# A nanobody against a NIPSNAP family protein

The target is a NIPSNAP family protein from Chloroflexota: MICFYSNQRKVNVIYELRIYECFAGKLSNLHDRFANHTMKLFEKQGITNIGYWVTDVGPNSNELTYILGFKDAAHRTKSWENFRNDPEWQKVFEESHADGIIVKNVRNQILIPTPYSPVK

The starting nanobody is: EVQLVESGGGLVQPGGSLRLSCTASGMISDLNVMGWYRQAPGNQRELAATITSKGTISYADSVKGRFTISRDKNTVYLQMNSLKPEDTAVYYCHLAMTSPNNPLEPYWGQGTQVTVSS

The predicted pose of the binder on its target:
């Protein structure tokens, strides 16, 4: 008799690193949008907030760096779809752009934890 | 895959007018913002005007009353009247939208030169 391991224990949690570079003078607007709206809307859609950082030392100080967690790639796809279609997010998107654009550039990476990572 | 194509720049005398246009092609989400930014030599790129897909408009103070932004679906226009030498710059079309795989994606055109000189 052959004993097989369950595939449920092999589901890879994935993380998304996102870096928002803002136009001059707009980083505080981005912080307000995230603190007052975006983080809550992520949780509403099942997206895990892992962490949020500003650059202390680095090539660009006018940016927000953050990491989100998803159960897997399919969950990420569905969660972004639900987030994009959320009327509350659509209102926030519209209002935040009423006085010009906040975010100049976005960079992102989809990440899988290493076996030794404390965040798994 | 998303492309922005600008047109309408040129050379004009002070007090003249120009009309810029920019068409976004590819998969464009219904919720977006389009606009025009400008960059003079030695300066940072700065807002001129923006318009959201729902019609909310914003202007830089330096162009209010002289520039008018409008849009028709995925084409944005900038009517520039009473042009001054300080309006001389490369004008860049901008699009920000959410996409199925990226909740916020900025796009920039190649730019079109506007020169106002006597």
């Amino acid at each position: 008799m052959i004993c097989f391991y369950s595939n449920q224990r092999k589901v890879n949690v994935i993380y998304e690193l996102r870096i928002y570079e803002c136009f001059a003078g707009k980083l505080s607007n981005l912080h307000d949008r995230f603190a007052n709206h975006t983080m809550k809307l992520f949780e509403k859609q099942g997206i895990t907030n892992i962490g949020y950082w500003v650059t202390d030392v680095g090539p660009n100080s006018n940016e927000l760096t953050y990491i989100l967690g998803f159960k897997d790639a399919a969950h990420r796809t569905k969660s972004w779809e639900n987030f994009r279609n959320d009327p509350e997010w659509q209102k926030v998107f519209e209002e935040s752009h009423a006085d010009g654009i906040i975010v100049k550039n976005v960079r992102n990476q989809i990440l899988i934890p290493t076996p030794y990572s404390p965040v798994k | 895959e998303v492309q922005l194509v600008e047109s309408g720049g040129g050379l004009v005398q002070p007090g003249g007018s120009l009309r810029l246009s920019c068409t976004a092609s590819g998969m464009i989400s219904d919720l977006n913002v389009m606009g025009w930014y400008r960059q003079a030599p030695g300066n940072q790129r700065e807002l001129a005007a923006t318009i959201t897909s729902k019609g909310t408009i914003s202007y830089a103070d330096s162009v209010k009353g002289r520039f008018t932004i409008s849009r028709d679906k995925n084409t944005v226009y900038l009517q520039m009247n009473s042009l001054k030498p300080e309006d001389t710059a490369v004008y860049y079309c901008h699009l920000a939208m959410t996409s199925p795989n990226n909740p916020l994606e900025p796009y920039w055109g190649q730019g079109t030169q506007v020169t106002v000189s006597s």

Residues are numbered sequentially along each chain, not by an antibody scheme. The nanobody's CDR3 lies against the target's R18, W80, R84 and F93 and extends to the strand at K104 to V106. CDR1 meets the helix bearing Q90, F93 and H97, CDR2 faces E94, A98 and D99, and framework side chains cover F23 and I101.

All structures and binding effects here come from a prediction model's assessment of the interface, not from measurement. Mutations are always in the nanobody, and each mutant is compared with its parent, the best design up to that point.

## The acidic edge and the aromatic pocket

S58→K replaces a CDR2 serine that rests against the target's D99. The mutant is predicted to bind more tightly and becomes the parent. The lysine keeps that contact and adds a salt bridge to D99, the likely source of the gain. The nanobody's W108 also picks up a hydrogen bond to the backbone of target K104.

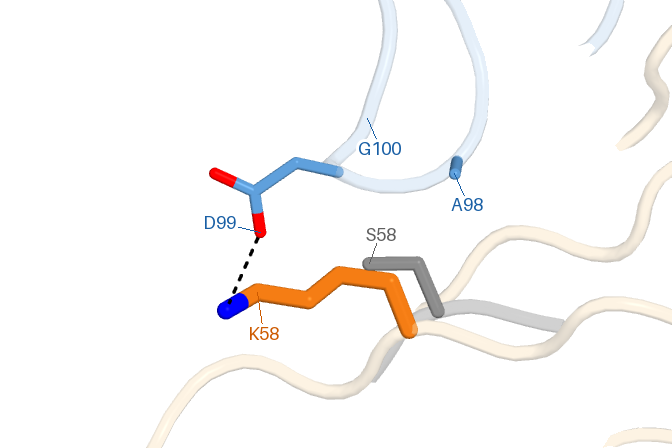
S58→K beside target A98, D99 and G100, with the old side chain in gray, the new one in orange and the target in blue. Each close-up shows one of several predicted models, with close polar atoms joined by dashes; only those that persist from model to model count as bonds in the text.

P100→Q + N101→S + P103→Y + L104→W remodels CDR3. In the parent, P100 grazes target W80 and R84, N101 makes a backbone hydrogen bond to R76, P103 sits in a pocket of R18, W80 and F83, and L104 lies on F93 and V103. This mutant ranks worse. The tyrosine reaches further, to target Y20 and W89, and the tryptophan to V106, but the nanobody's Y37, T98 and W108 lose hydrogen bonds. The bigger rings may shift the loop out of position.

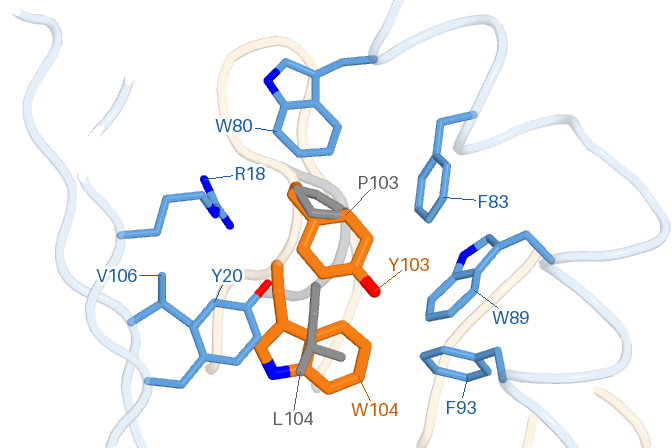
P103→Y and L104→W among target R18, Y20, W80, F83, W89 and F93.

T52→K changes a CDR2 threonine that hydrogen-bonds to target E94. It is predicted to destabilize the complex severely. The lysine does form a salt bridge with E94, but the nanobody's K54 and T56 lose their hold on that glutamate, and T56 leaves A98. A long side chain probably disrupts a close arrangement that the short threonine permits.

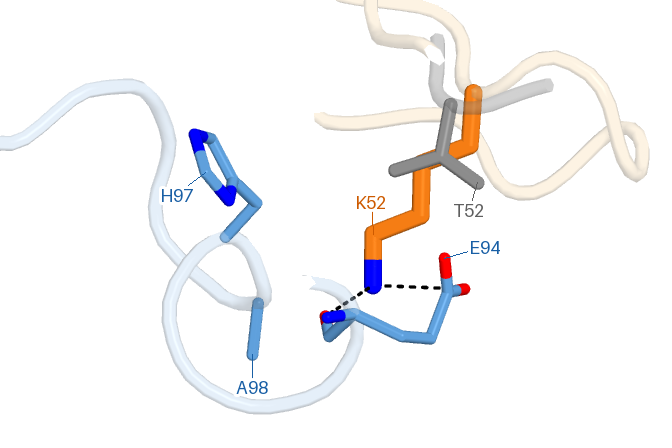
T52→K with target E94, H97 and A98.

## The helical face and its surroundings

M97→Q + T98→S alters a methionine that only brushes target F93 and a threonine that touches R84 and hydrogen-bonds to W89. The mutant is expected to be a much stronger binder, and both mutations are carried forward. Q97 remains peripheral. S98 keeps the W89 bond, settles against W89 and F93, and bonds to R84 through its backbone. The nanobody's S29 and D30 now engage R84 too, by a hydrogen bond and a salt bridge, while P100 gains a backbone bond to target E81 and N101 loses its bond to R76. Removing the threonine's methyl may let the loops close around R84, though the two mutations are not tested separately.

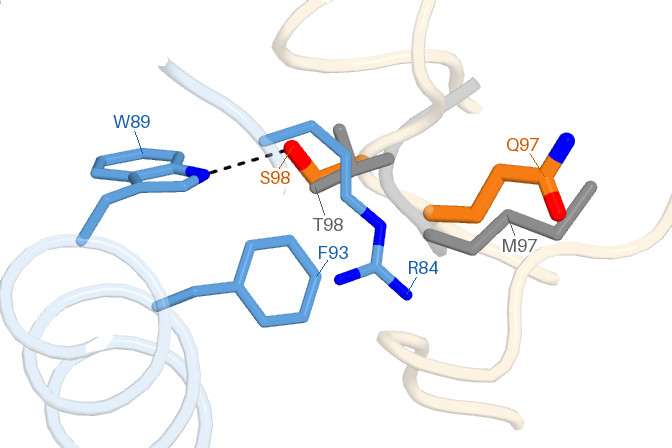
T98→S and M97→Q near target R84, W89 and F93.

S53→N affects a CDR2 residue with no lasting target contact. The ranking is essentially unchanged, and the parent stays. The asparagine finds no partner either, which probably explains the indifference.

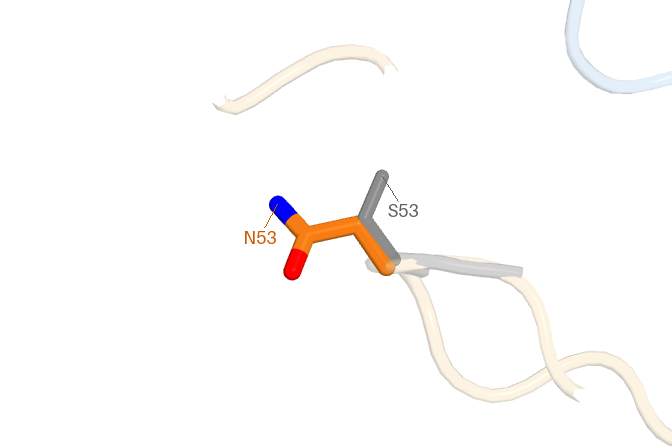
S53→N, with no target residue near enough to draw.

D30→F + T50→K + S98→D + S99→T involves both R84 partners D30 and S98, along with T50, which skims target H97 and G100, and S99, which skims W80 and R84. Predicted binding is far weaker, and the model cannot place the nanobody reliably. Losing the D30 salt bridge and putting a charge against the aromatic rings beside position 98 are plausible causes, but there are no dependable contacts to check.

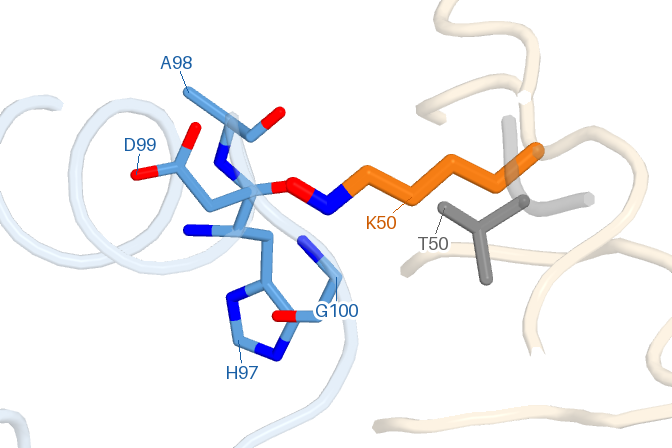
T50→K with target H97, A98, D99 and G100.

L31→I + T56→I changes a leucine lying on target Q90 and F93 and a threonine that bonds to E94 and touches A98. The mutant ranks far worse. Both isoleucines keep the packing, but I56 has no hydroxyl for E94, and the polar links from nanobody S29, D30 and S98 to R84 disappear. Either loss could matter, and branching at position 31 may be what disturbs CDR1.

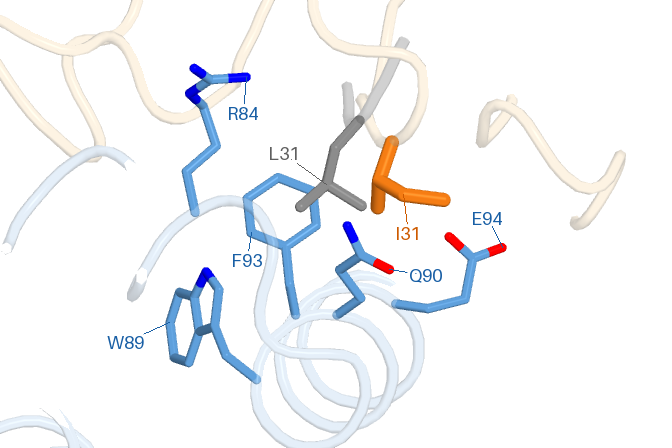
L31→I beside target R84, Q90, F93 and E94.

## CDR3 and the neighboring loops

S29→E + P100→V + P103→V + L104→V replaces the serine bonded to target R84, the prolines against E81 and in the W80 pocket, and a leucine that now contacts Y20, V103 and V106 and bonds through its backbone to R18. A much weaker binder is expected, with no trustworthy docked arrangement. Exchanging two prolines and a leucine for valines may cost CDR3 its shape.

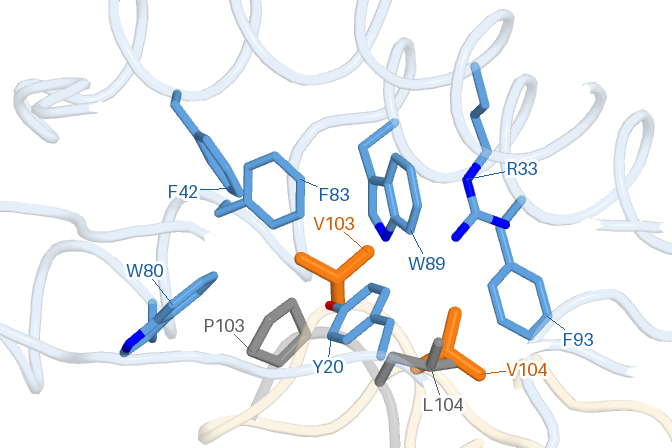
P103→V and L104→V with target Y20, F42, W80, F83, W89 and F93.

N32→F + K58→S + Q97→E + S99→P changes the lysine paired with target D99 and three marginal residues: N32 and Q97 near F93, and S99 near W80 and R84. The complex is predicted to be greatly destabilized. S58 bonds to the backbone of target G100 and P99 meets W80, but the D99 salt bridge is gone, as are the polar links from nanobody S29, D30 and S98 to R84. Those losses probably outweigh the added contacts.

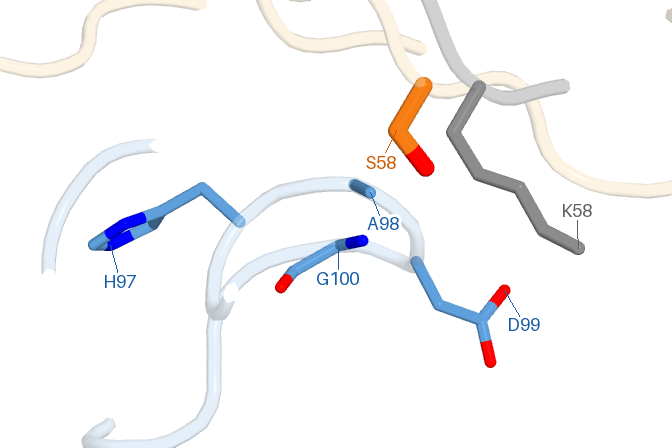
K58→S with target H97, A98, D99 and G100.

L31→V + N32→E + S98→Y + L104→D alters the marginal N32 together with L31 and S98, which both lean on target F93, and L104, which lies among Y20, V103 and V106. This mutant is predicted to bind far more weakly, and its position on the target is uncertain. Aspartate is a poor match for a hydrophobic patch, and tyrosine may be too large for the serine's niche, although neither can be singled out.

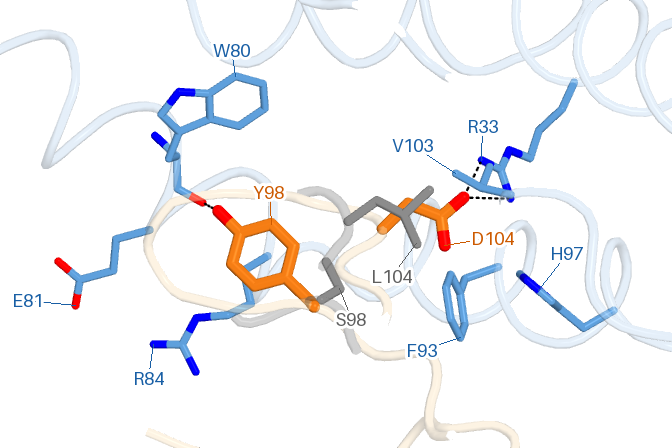
L104→D and S98→Y with target W80, R84, F93, H97 and V103.

N101→S swaps a residue that by now only grazes target R76 and W80. Predicted binding is about the same, so the parent is retained. The serine is just as loosely engaged, suggesting that the asparagine side chain contributes little.

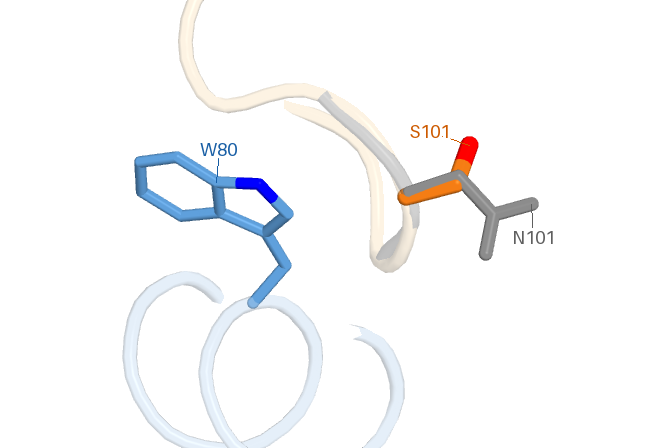
N101→S next to target W80.

## The strand and the R84 side

N32→Y + N101→S + N102→S + P106→A combines the two peripheral asparagines with N102, which hydrogen-bonds to target R18, and P106, which lies along K104, N105 and V106. The mutations are predicted to stabilize the complex, and all four enter the parent. Y32 and S101 stay peripheral, S102 preserves the R18 bond, and A106 touches only N105. Elsewhere, nanobody L31 reaches R84, T50 meets I101, and H94 bonds to the K104 backbone. CDR3 may seat more comfortably, but the contacts do not identify the cause, and N101→S alone is neutral.

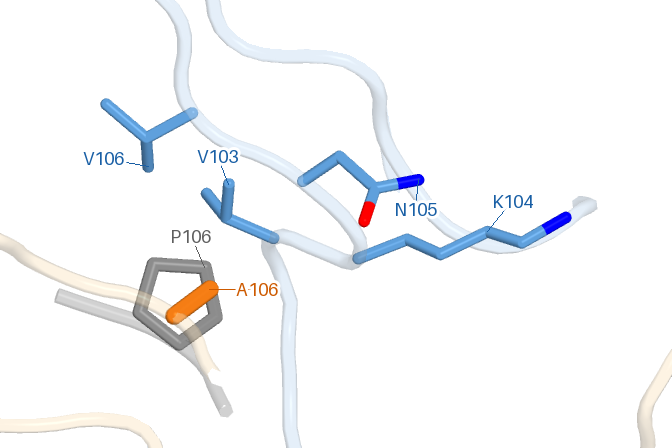
P106→A along target V103, K104, N105 and V106.

S29→T + Y32→I + S98→P + S101→A changes both serines bonded to target R84, plus the lightly engaged Y32 and S101. The result ranks much worse. T29 loses steady contact, and P98 still touches R84 and F93 but no longer hydrogen-bonds to R84 or W89. A backbone bond from A101 to target R76 apparently cannot make up for this.

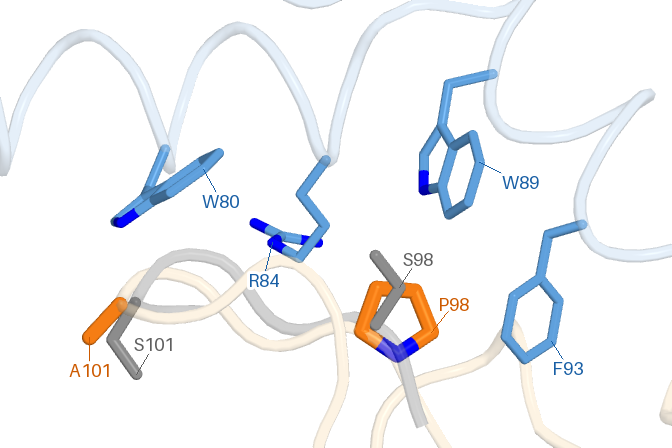
S98→P and S101→A with target W80, R84, W89 and F93.

H94→E replaces a histidine that lies against target F23 and I101 and bonds to the K104 backbone. The mutant ranks about level with the parent, which is kept. The glutamate retains only the F23 contact, and nanobody W108 loses its bonds to K104 and N105. The contacts do not explain the tolerance, though it suggests these strand bonds are dispensable.

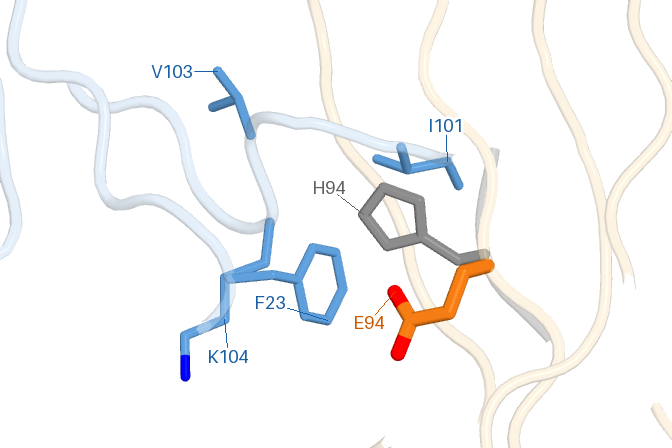
H94→E with target F23, I101, V103 and K104.

D30→S + P103→V changes the aspartate paired with target R84 and the proline against R18, W80 and F83. It is expected to give a far weaker binder. S30 offers R84 a hydrogen bond in place of the salt bridge, and nanobody L31 loses touch with that arginine. V103 adds contacts with target F42 and W89, so the cost more likely lies in the lost charge, the lost proline rigidity, or both.

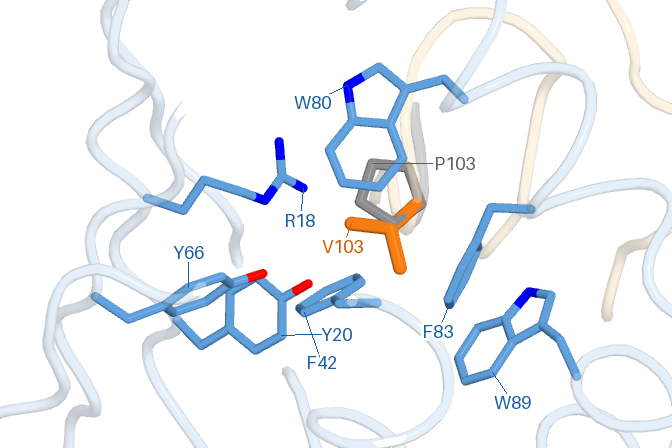
P103→V among target R18, Y20, F42, W80, F83 and W89.

K54→S + K58→V + P100→W + P103→W replaces the lysines at target E94 and D99, the proline beside E81 and R84, and the pocket proline. Binding is predicted to weaken greatly. S54 hydrogen-bonds to E94, and W103 reaches deep, bonding to target Y20 and Y66. However, the D99 salt bridge, the backbone bond to E81 and the bond from nanobody S102 to R18 all vanish. Filling the pocket apparently does not offset these losses.

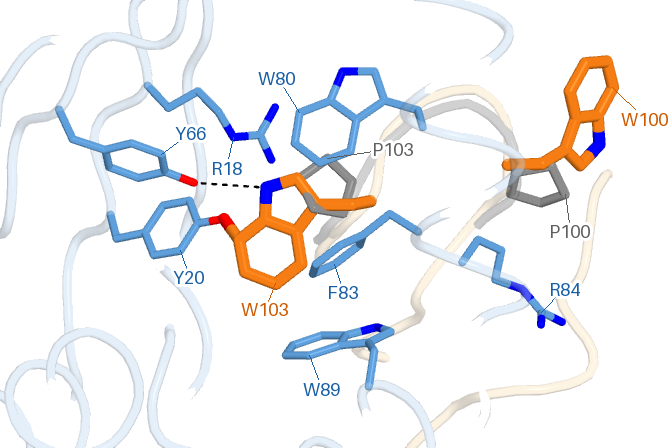
P103→W and P100→W with target R18, Y20, Y66, W80, F83, R84 and W89.

## What the target wants

The best design carries N32→Y + S58→K + M97→Q + T98→S + N101→S + N102→S + P106→A. It ranks far better than the start and has a confidently predicted interface: EVQLVESGGGLVQPGGSLRLSCTASGMISDLYVMGWYRQAPGNQRELAATITSKGTIKYADSVKGRFTISRDKNTVYLQMNSLKPEDTAVYYCHLAQSSPSSPLEAYWGQGTQVTVSS

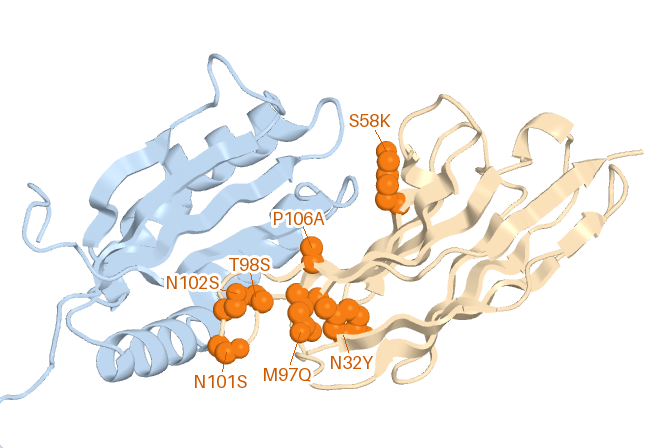
The final complex, with the target in pale blue, the nanobody in pale orange and the mutated side chains as orange spheres.

The predictions favor a polar network around target R84, supplied by serine at nanobody position 29, aspartate at 30 and a small serine at 98 that also bonds to W89. At the acidic edge, they favor lysine at 58 for D99 and short hydroxyl-bearing residues at 52 and 56 for E94. Hydrophobic packing comes from nanobody L31 on F93, V33 and Y37 on I101, P103 in the W80 pocket and L104 against Y20, V103 and V106. Position 102 keeps its bond to R18 with a small polar side chain, while 53, 94 and 101 each tolerate the substitution tested alone.

The modelled results argue against lysine at 52 and against giving up links to R84. Every mutant that replaces P100, P103 or L104 also ranks worse, although always alongside other mutations. They favor preserving the shape of CDR3 and its polar partners over pushing larger side chains into the pocket.